# Reading a minibinder's interface with an RNase P protein

The starting design is an 81-residue minibinder with three helices, set against the ribonuclease P protein component from Flavihumibacter.

Target: MINSLRKSERLKHRKKIDELFKNGKSFTIHPLRIYYKVEMLGPVLTTQPGNANVLEQKSGILTGVGVSKRHFRKAVDRIRIKRLLRESYRTQKHGLTGLVDSLQIRVDLFLIYTGRELPGLDICEKATGQSLEKLQRLLSEKP

Starting design: DDEDDIDEIMELLEELIDEAEEQGDDELLSQLKTLRSYFILFMFFDGDGDDDEDEEEEEELIALFAALVRAARRRLRRRNQ

Here is the predicted structure of the unmutated complex.
């Protein structure tokens, strides 16, 4: 458990990713570019009996990762970078998930590696940590 | 230096989105946001498969993306005049 990001926490559905990149906000903390989109939960209780609405209205974060196919043409390199990003996020996400739960919002998040060199875990951890810290500040300041 | 075109084009696209929003050009803004989403999904998202396109198809799509972004810049500059 501690070493993996749950599949239910991954942003993989193409329609949700399209919406994120159309209407989300972004910032850069080199070598990462961050896209995020916030959805406010309505006044409806998340425990109401019902169909998909109960699942769709829970607070939480879906997180995806991406790597430039042009910068990294070998699939093994892209897989390695994505694993480093997922691990960096998983080990540092708890402050953000706590904030998201307390605000009763949903966040779709996408971390894009924009560097040209294969990163080590230390670079990914530092940039991810700084990115999550900035996102927490942005979410705390927004109504 | 030619490999920097993606980053430069993405930054230009973000600038053009801001400009279209500022000008109130809702149609162009919607088109630019759609273009951003398609390009990011193509370049950075490995959906279900590992091999979406070969290098030749990738280069063609990048060139199309760059041309569309530059065309949007020309449209915004004509409206600013």
């Amino acid at each position: 458990m501690i070493n993996s990001l749950r599949k239910s926490e991954r942003l993989k559905h193409r329609k949700k990713i399209d919406e994120l990149f159309k209407n989300g906000k972004s910032f850069t903390i080199h070598p990462l570019r961050i896209y995020y989109k916030v959805e406010m939960l309505g006044p409806v209780l998340t425990t109401q009996p019902g169909n998909a609405n109960v699942l769709e209205q829970k607070s939480g974060i879906l997180t995806g990762v991406g790597v430039s196919k042009r910068h990294f043409r070998k699939a093994v390199d892209r897989i390695r970078i994505k694993r480093l990003l997922r691990e960096s996020y998983r080990t540092q996400k708890h402050g953000l998930t706590g904030l998201v739960d307390s605000l009763q919002i949903r966040v779709d998040l996408f971390l894009i590696y924009t560097g040209r060199e294969l990163p080590g875990l230390d670079i990914c951890e530092k940039a991810t940590g700084q990115s999550l810290e900035k996102l927490q500040r942005l979410l705390s300041e927004k109504p | 230096d030619d490999e920097d075109d993606i980053d430069e084009i993405m930054e230009l696209l973000e600038e053009l989105i801001d400009e279209a929003e500022e000008q109130g050009d809702d149609e162009l803004l919607s088109q630019l946001k759609t273009l951003r989403s398609y390009f990011i999904l193509f370049m950075f998202f490995d959906g279900d498969g590992d091999d979406d396109e070969d290098e030749e198809e990738e280069e063609e799509l990048i060139a199309l993306f760059a041309a569309l972004v530059r065309a949007a810049r020309r449209r915004l500059r004509r409206r600013n005049q």

The binder's helix 2 lies along target I17, F21 and Y35 and reaches the stretch from G66 to R70. Acidic side chains on helix 1, helix 3 and the loop after helix 2 meet the target's positive charges.

Every structure and outcome here comes from computation, not from measurement. Each trial is compared with the reference, the best design so far.

## Helix 2 and its neighbours

Q: Trial 1 combines E14A in helix 1 with Y38E, I40M and F42Y in helix 2. Do they bring a predicted gain in affinity?

A: No, predicted affinity is about unchanged, and the starting design remains the reference. A14 gives up a salt bridge to target R33 and a hydrogen bond to target Y35. M40 still rests on target F21 and Y35, Y42 keeps its backbone bond, and position 38 makes no lasting contact either way. Individual effects could be cancelling.

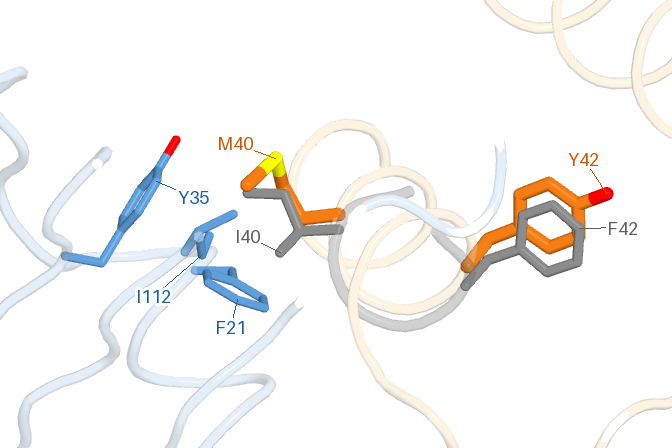
I40M and F42Y near target F21, Y35 and I112, with old side chains gray, new ones orange and target residues blue. These views use one predicted model apiece and draw its polar contacts as dashes; the description keeps to bonds found in a majority of the models.

Q: True or false: F42L alone, in trial 2, would outperform the reference?

A: False, the two are predicted to roughly tie. Position 42 hydrogen-bonds to target K69 through its backbone, which phenylalanine, tyrosine and leucine all supply.

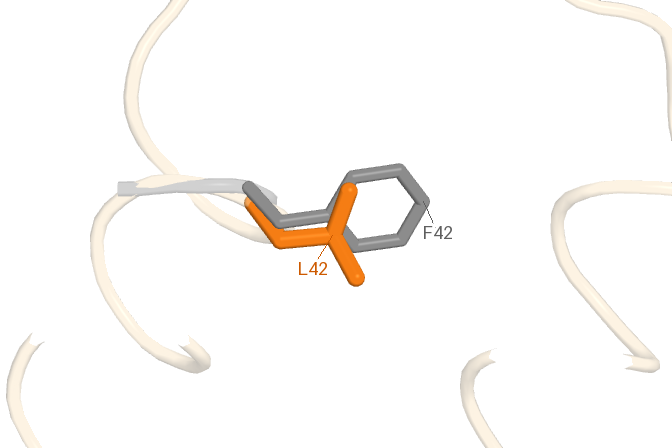
F42L, with no target residue near enough to draw.

Q: Does F44P, at the end of helix 2, favour binding or disfavour it in trial 3?

A: It is predicted to disfavour it strongly, leaving no reliable pose. F44 lies against target G66, V67, S68 and I112 and shares a backbone hydrogen bond with V67. Proline lacks both the aromatic ring and an amide hydrogen, and either loss could matter.

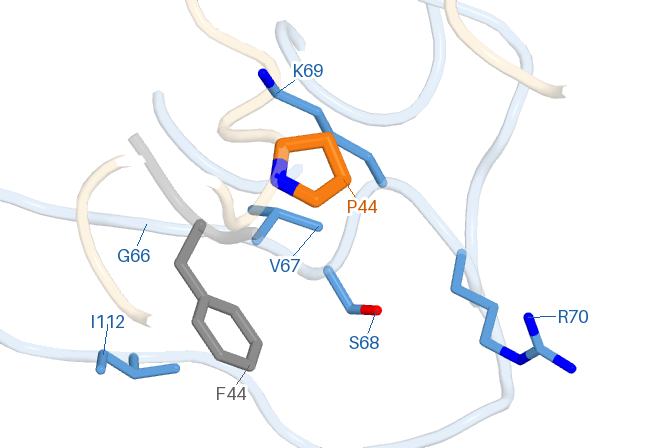
F44P laid onto the earlier pose, beside target G66, V67, S68 and I112.

## Polar contacts and charged partners

Q: Is E11I, in helix 1, a gain-of-affinity change in trial 4?

A: No, computed affinity hardly moves. The salt bridge from E11 to target R33 disappears, and isoleucine finds no regular partner. That bridge seems dispensable, perhaps because binder E14 pairs with the same arginine.

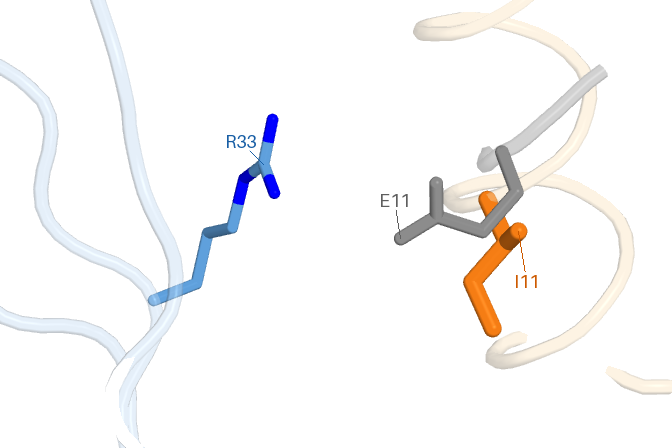
E11I beside target R33.

Q: True or false: L41R, in helix 2, would beat the reference in trial 5?

A: False, the prediction is about level. Leucine touches target R14 and I17. Arginine adds a salt bridge to target D18 but brings positive charge close to R14, while binder S37 loses its hydrogen bonds to D18. Gains and losses plausibly balance.

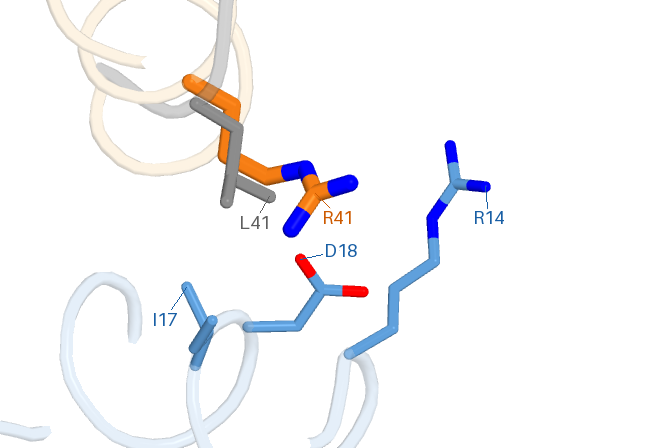
L41R among target R14, I17 and D18.

Q: Does R36N, also in helix 2, help or hinder binding in trial 6?

A: It hinders predicted binding, and the pose becomes uncertain. Arginine hydrogen-bonds to the backbone of target F21 and K22 while leaning on Y35. Asparagine is probably too short to do all of this.

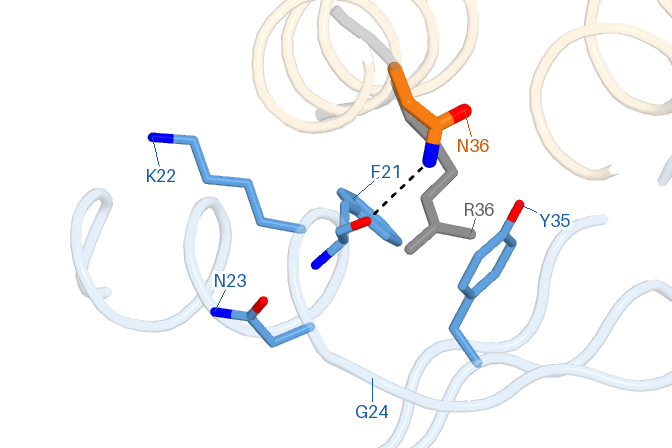
R36N near target F21, K22, G24 and Y35.

Q: Trial 7 tries E11S. Should we expect higher affinity?

A: No, expected affinity stays about the same. Serine, like isoleucine, drops the bridge to target R33 without replacing it, so two quite different side chains suggest this charge is optional.

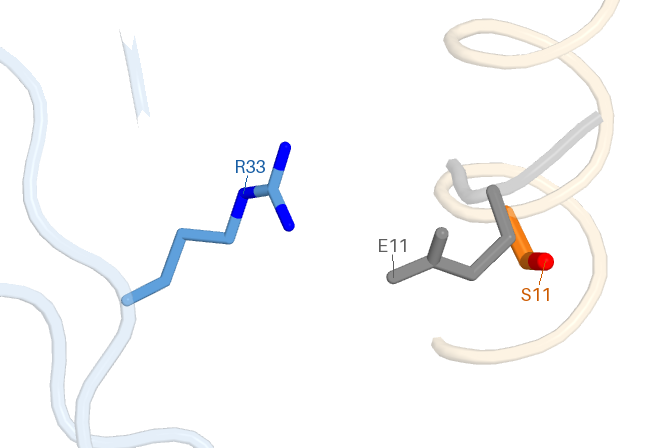
E11S next to target R33.

Q: True or false: D46Y, in the loop after helix 2, would outperform the reference in trial 8?

A: False, it is predicted to underperform, and cannot be placed with confidence. Aspartate forms salt bridges with target R78 and K82. A bulky, neutral tyrosine cannot, which likely explains the setback.

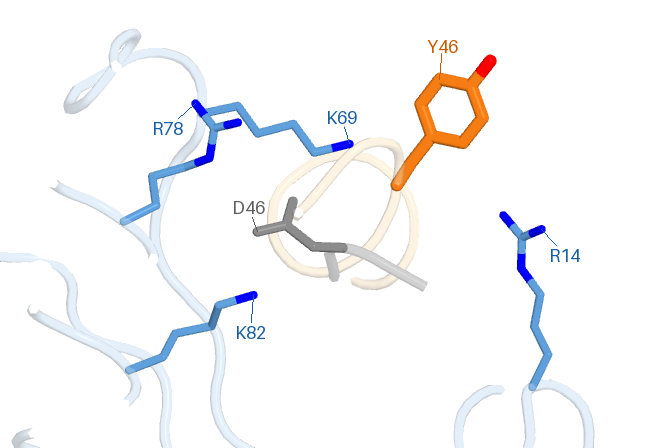
D46Y laid onto the earlier pose, near target K69, R78 and K82.

## The start of helix 1

Q: Does D7Y favour binding or disfavour it in trial 9?

A: It strongly favours predicted binding and becomes the reference. Aspartate only grazes target T114. Tyrosine reaches target S68, H71, T114, G115 and R116 and hydrogen-bonds to the G115 backbone, while neighbouring binder I6 gains contact with H71. A broad ring with a polar tip appears to fill a site that the short acid leaves empty.

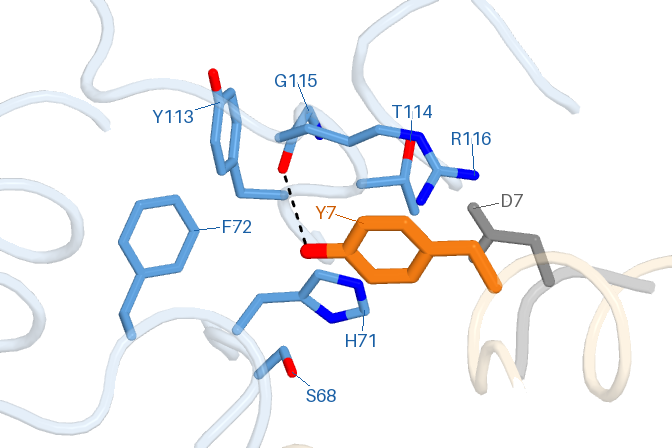
D7Y among target S68, H71, T114, G115 and R116.

## Along the binding face

Q: Does S37A, in helix 2, raise predicted affinity in trial 10?

A: No, it is essentially unchanged, so the D7Y design stays. Alanine loses serine's hydrogen bond to target D18 but still touches F21 and K22. The hydroxyl apparently contributes little.

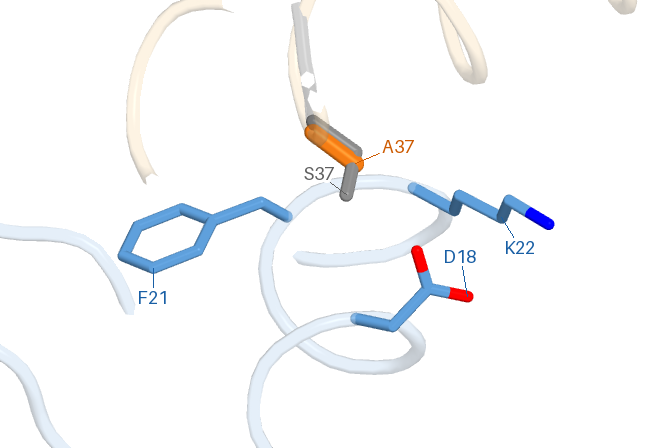
S37A beside target D18, F21 and K22.

Q: True or false: K33N, R36N and M43F in helix 2, with E55Q in helix 3, would beat the reference in trial 11?

A: False, the variant is predicted to bind less well. N36 keeps the bond to the target F21 backbone but loses K22 and Y35. N33 adds a bond to the target K22 backbone, F43 loses contact with target R70, and position 55 only brushes target R73 before and after. R36N is a suspect, given trial 6, but the others may contribute.

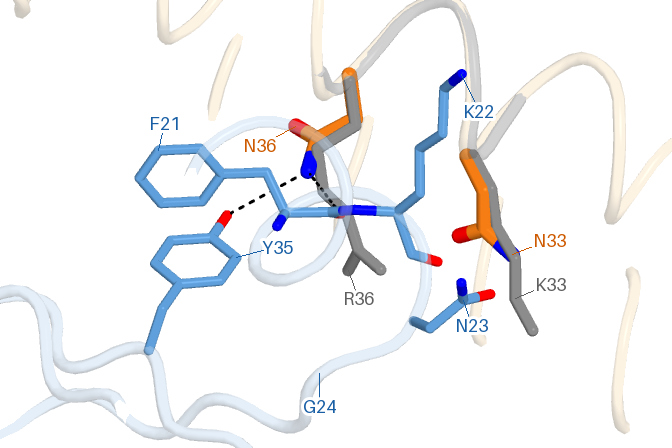
R36N and K33N near target F21, K22 and Y35.

Q: Does F44M help or hinder binding in trial 12?

A: It hinders predicted binding severely. Methionine keeps contact with target I112 but loses V67 and S68, including the backbone bond to V67. Binder F42 also loses its bond to target K69. A flexible chain seems a poor substitute for a flat, rigid ring.

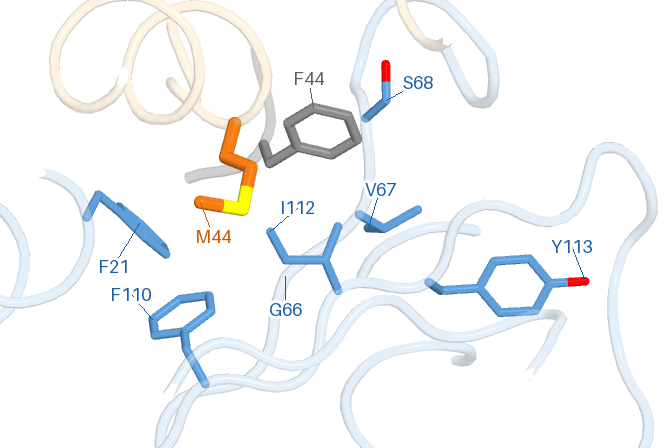
F44M near target V67, S68, F110 and I112.

Q: Is I40L, in helix 2, a gain-of-affinity change in trial 13?

A: Yes, predicted affinity improves, and I40L joins D7Y in the reference. Leucine keeps target F21 and Y35 but no longer touches I112, and binder S37 regains a bond to the target D18 backbone. These contacts do not clearly explain the gain. Leucine may simply sit more comfortably in the helix.

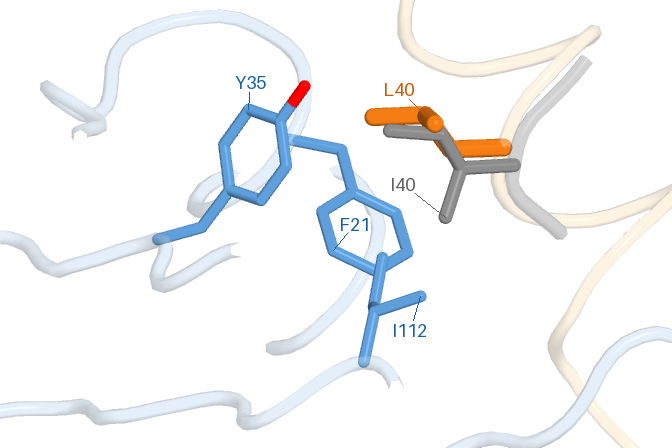
I40L against target F21, Y35 and I112.

Q: True or false: D46E would outperform this reference in trial 14?

A: False, the computed result is close to a tie. Glutamate preserves the salt bridges to target R78 and K82 and also touches K69. Set beside D46Y, this suggests that negative charge matters more than exact length.

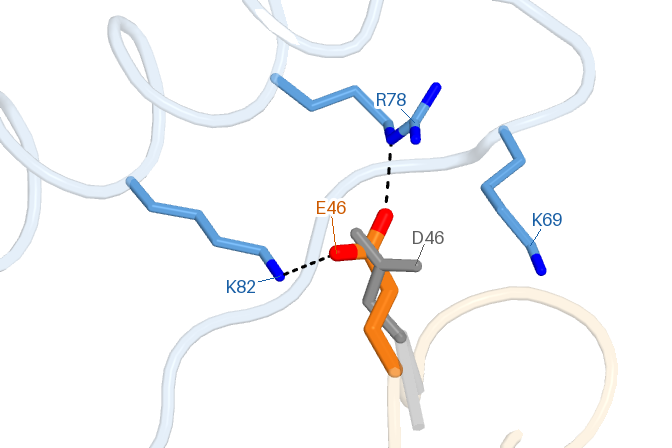
D46E with target K69, R78 and K82.

Q: Trial 15 makes E14N, K33L, L41I and the loop change G49H. Do they favour binding or disfavour it?

A: They disfavour it heavily in the prediction. N14 loses the salt bridge to target R33 and the hydrogen bond to target Y35. L33 and I41 keep their predecessors' partners, and position 49 stays clear of the target. Position 14 is tempting to blame, but trial 1 loses the same bonds and ties, so the cause remains open.

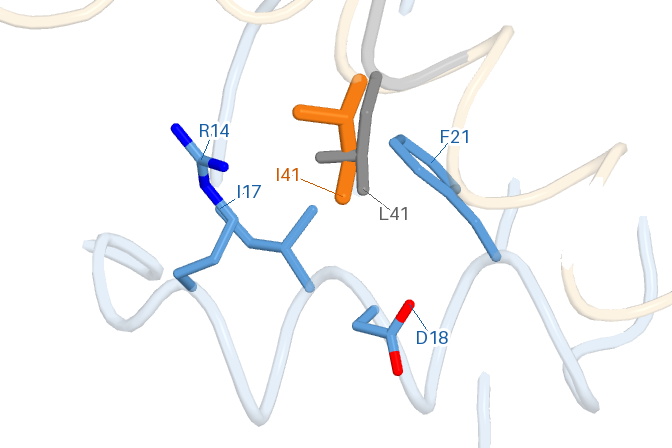
L41I beside target R14, I17, D18 and F21.

Q: Does F44I bring a predicted gain in trial 16?

A: No, predicted affinity falls sharply. Isoleucine keeps target V67 but trades S68 and I112 for F21 and F110, and binder M43 loses contact with target R70. With proline and methionine also faring poorly, the site seems to need phenylalanine's shape as well as its hydrophobicity.

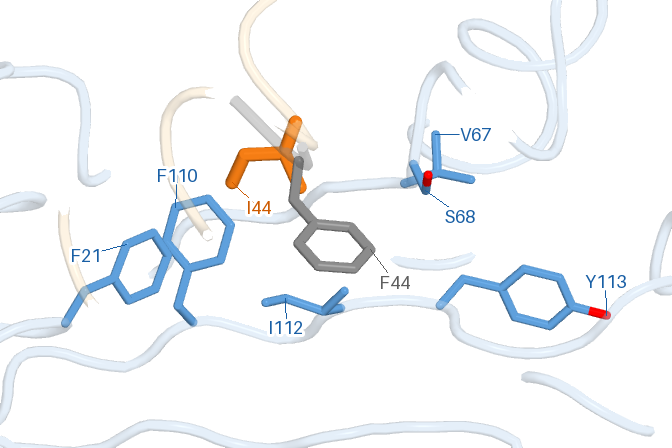
F44I among target F21, V67, S68, F110 and I112.

Q: True or false: S37K would beat the reference in trial 17?

A: False, they are modelled as about equal. Lysine lies along target D18, F21 and K22, giving up serine's hydrogen bonds without forming a salt bridge to D18. Position 37 appears tolerant of both short and long side chains.

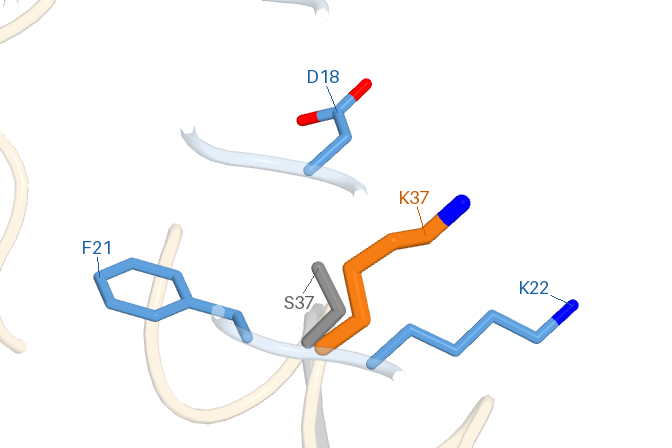
S37K alongside target D18, F21 and K22.

Q: Do E11Y, K33R, S37K and M43A together favour binding or disfavour it in trial 18?

A: They favour predicted binding, and all four enter the reference. Where E11 by now has no lasting contact, Y11 hydrogen-bonds to target T114. Binder Y7 gains contact with target G115, and binder E14 bonds to target S26. Binder R33 still touches target K22, and K37 sits as in trial 17. A43 loses target R70 but keeps its backbone bond to K69. Since S37K alone ties, the gain probably involves the other changes, though none is isolated.

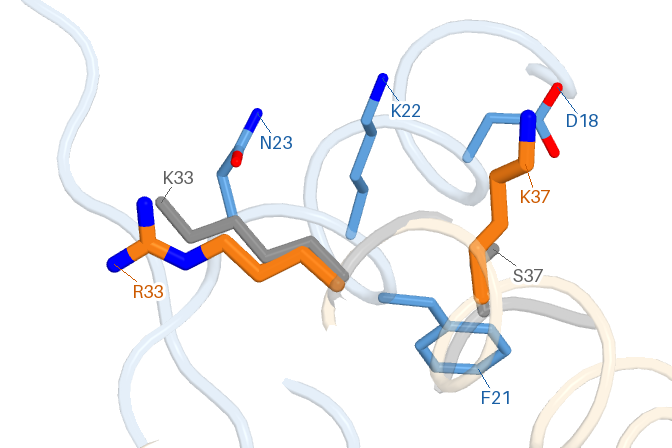
S37K and K33R near target D18, F21, K22 and N23.

## The whole interface

The best design carries D7Y, E11Y, K33R, S37K, I40L and M43A. It is predicted to bind far better than the start, with a confidently modelled interface.

Final design: DDEDDIYEIMYLLEELIDEAEEQGDDELLSQLRTLRKYFLLFAFFDGDGDDDEDEEEEEELIALFAALVRAARRRLRRRNQ

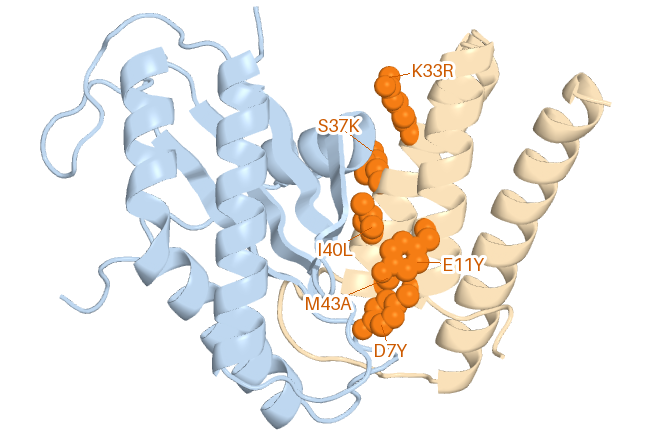
The final complex, with the target pale blue, the binder pale orange and side chains that differ from the start as orange spheres.

What does this target want? The predictions favour two aromatic anchors on the binder: tyrosine at 7, between target H71 and the T114–R116 loop, and phenylalanine at 44, against target S68 and I112. Between them in sequence, they favour arginine at 36, reaching the target backbone around F21 and K22, and leucine at 40, against target F21 and Y35. Position 46 does best with an acid facing the target's basic R78 and K82.

Positions 11, 37 and 42 appear more forgiving, and the bonds from 42 and 43 to target K69 use the binder's backbone. Tyrosine at 11 is supported only as part of a combination. The changes to avoid, on these predictions, are proline or aliphatic replacements at 44, asparagine at 36 and tyrosine in place of the acid at 46.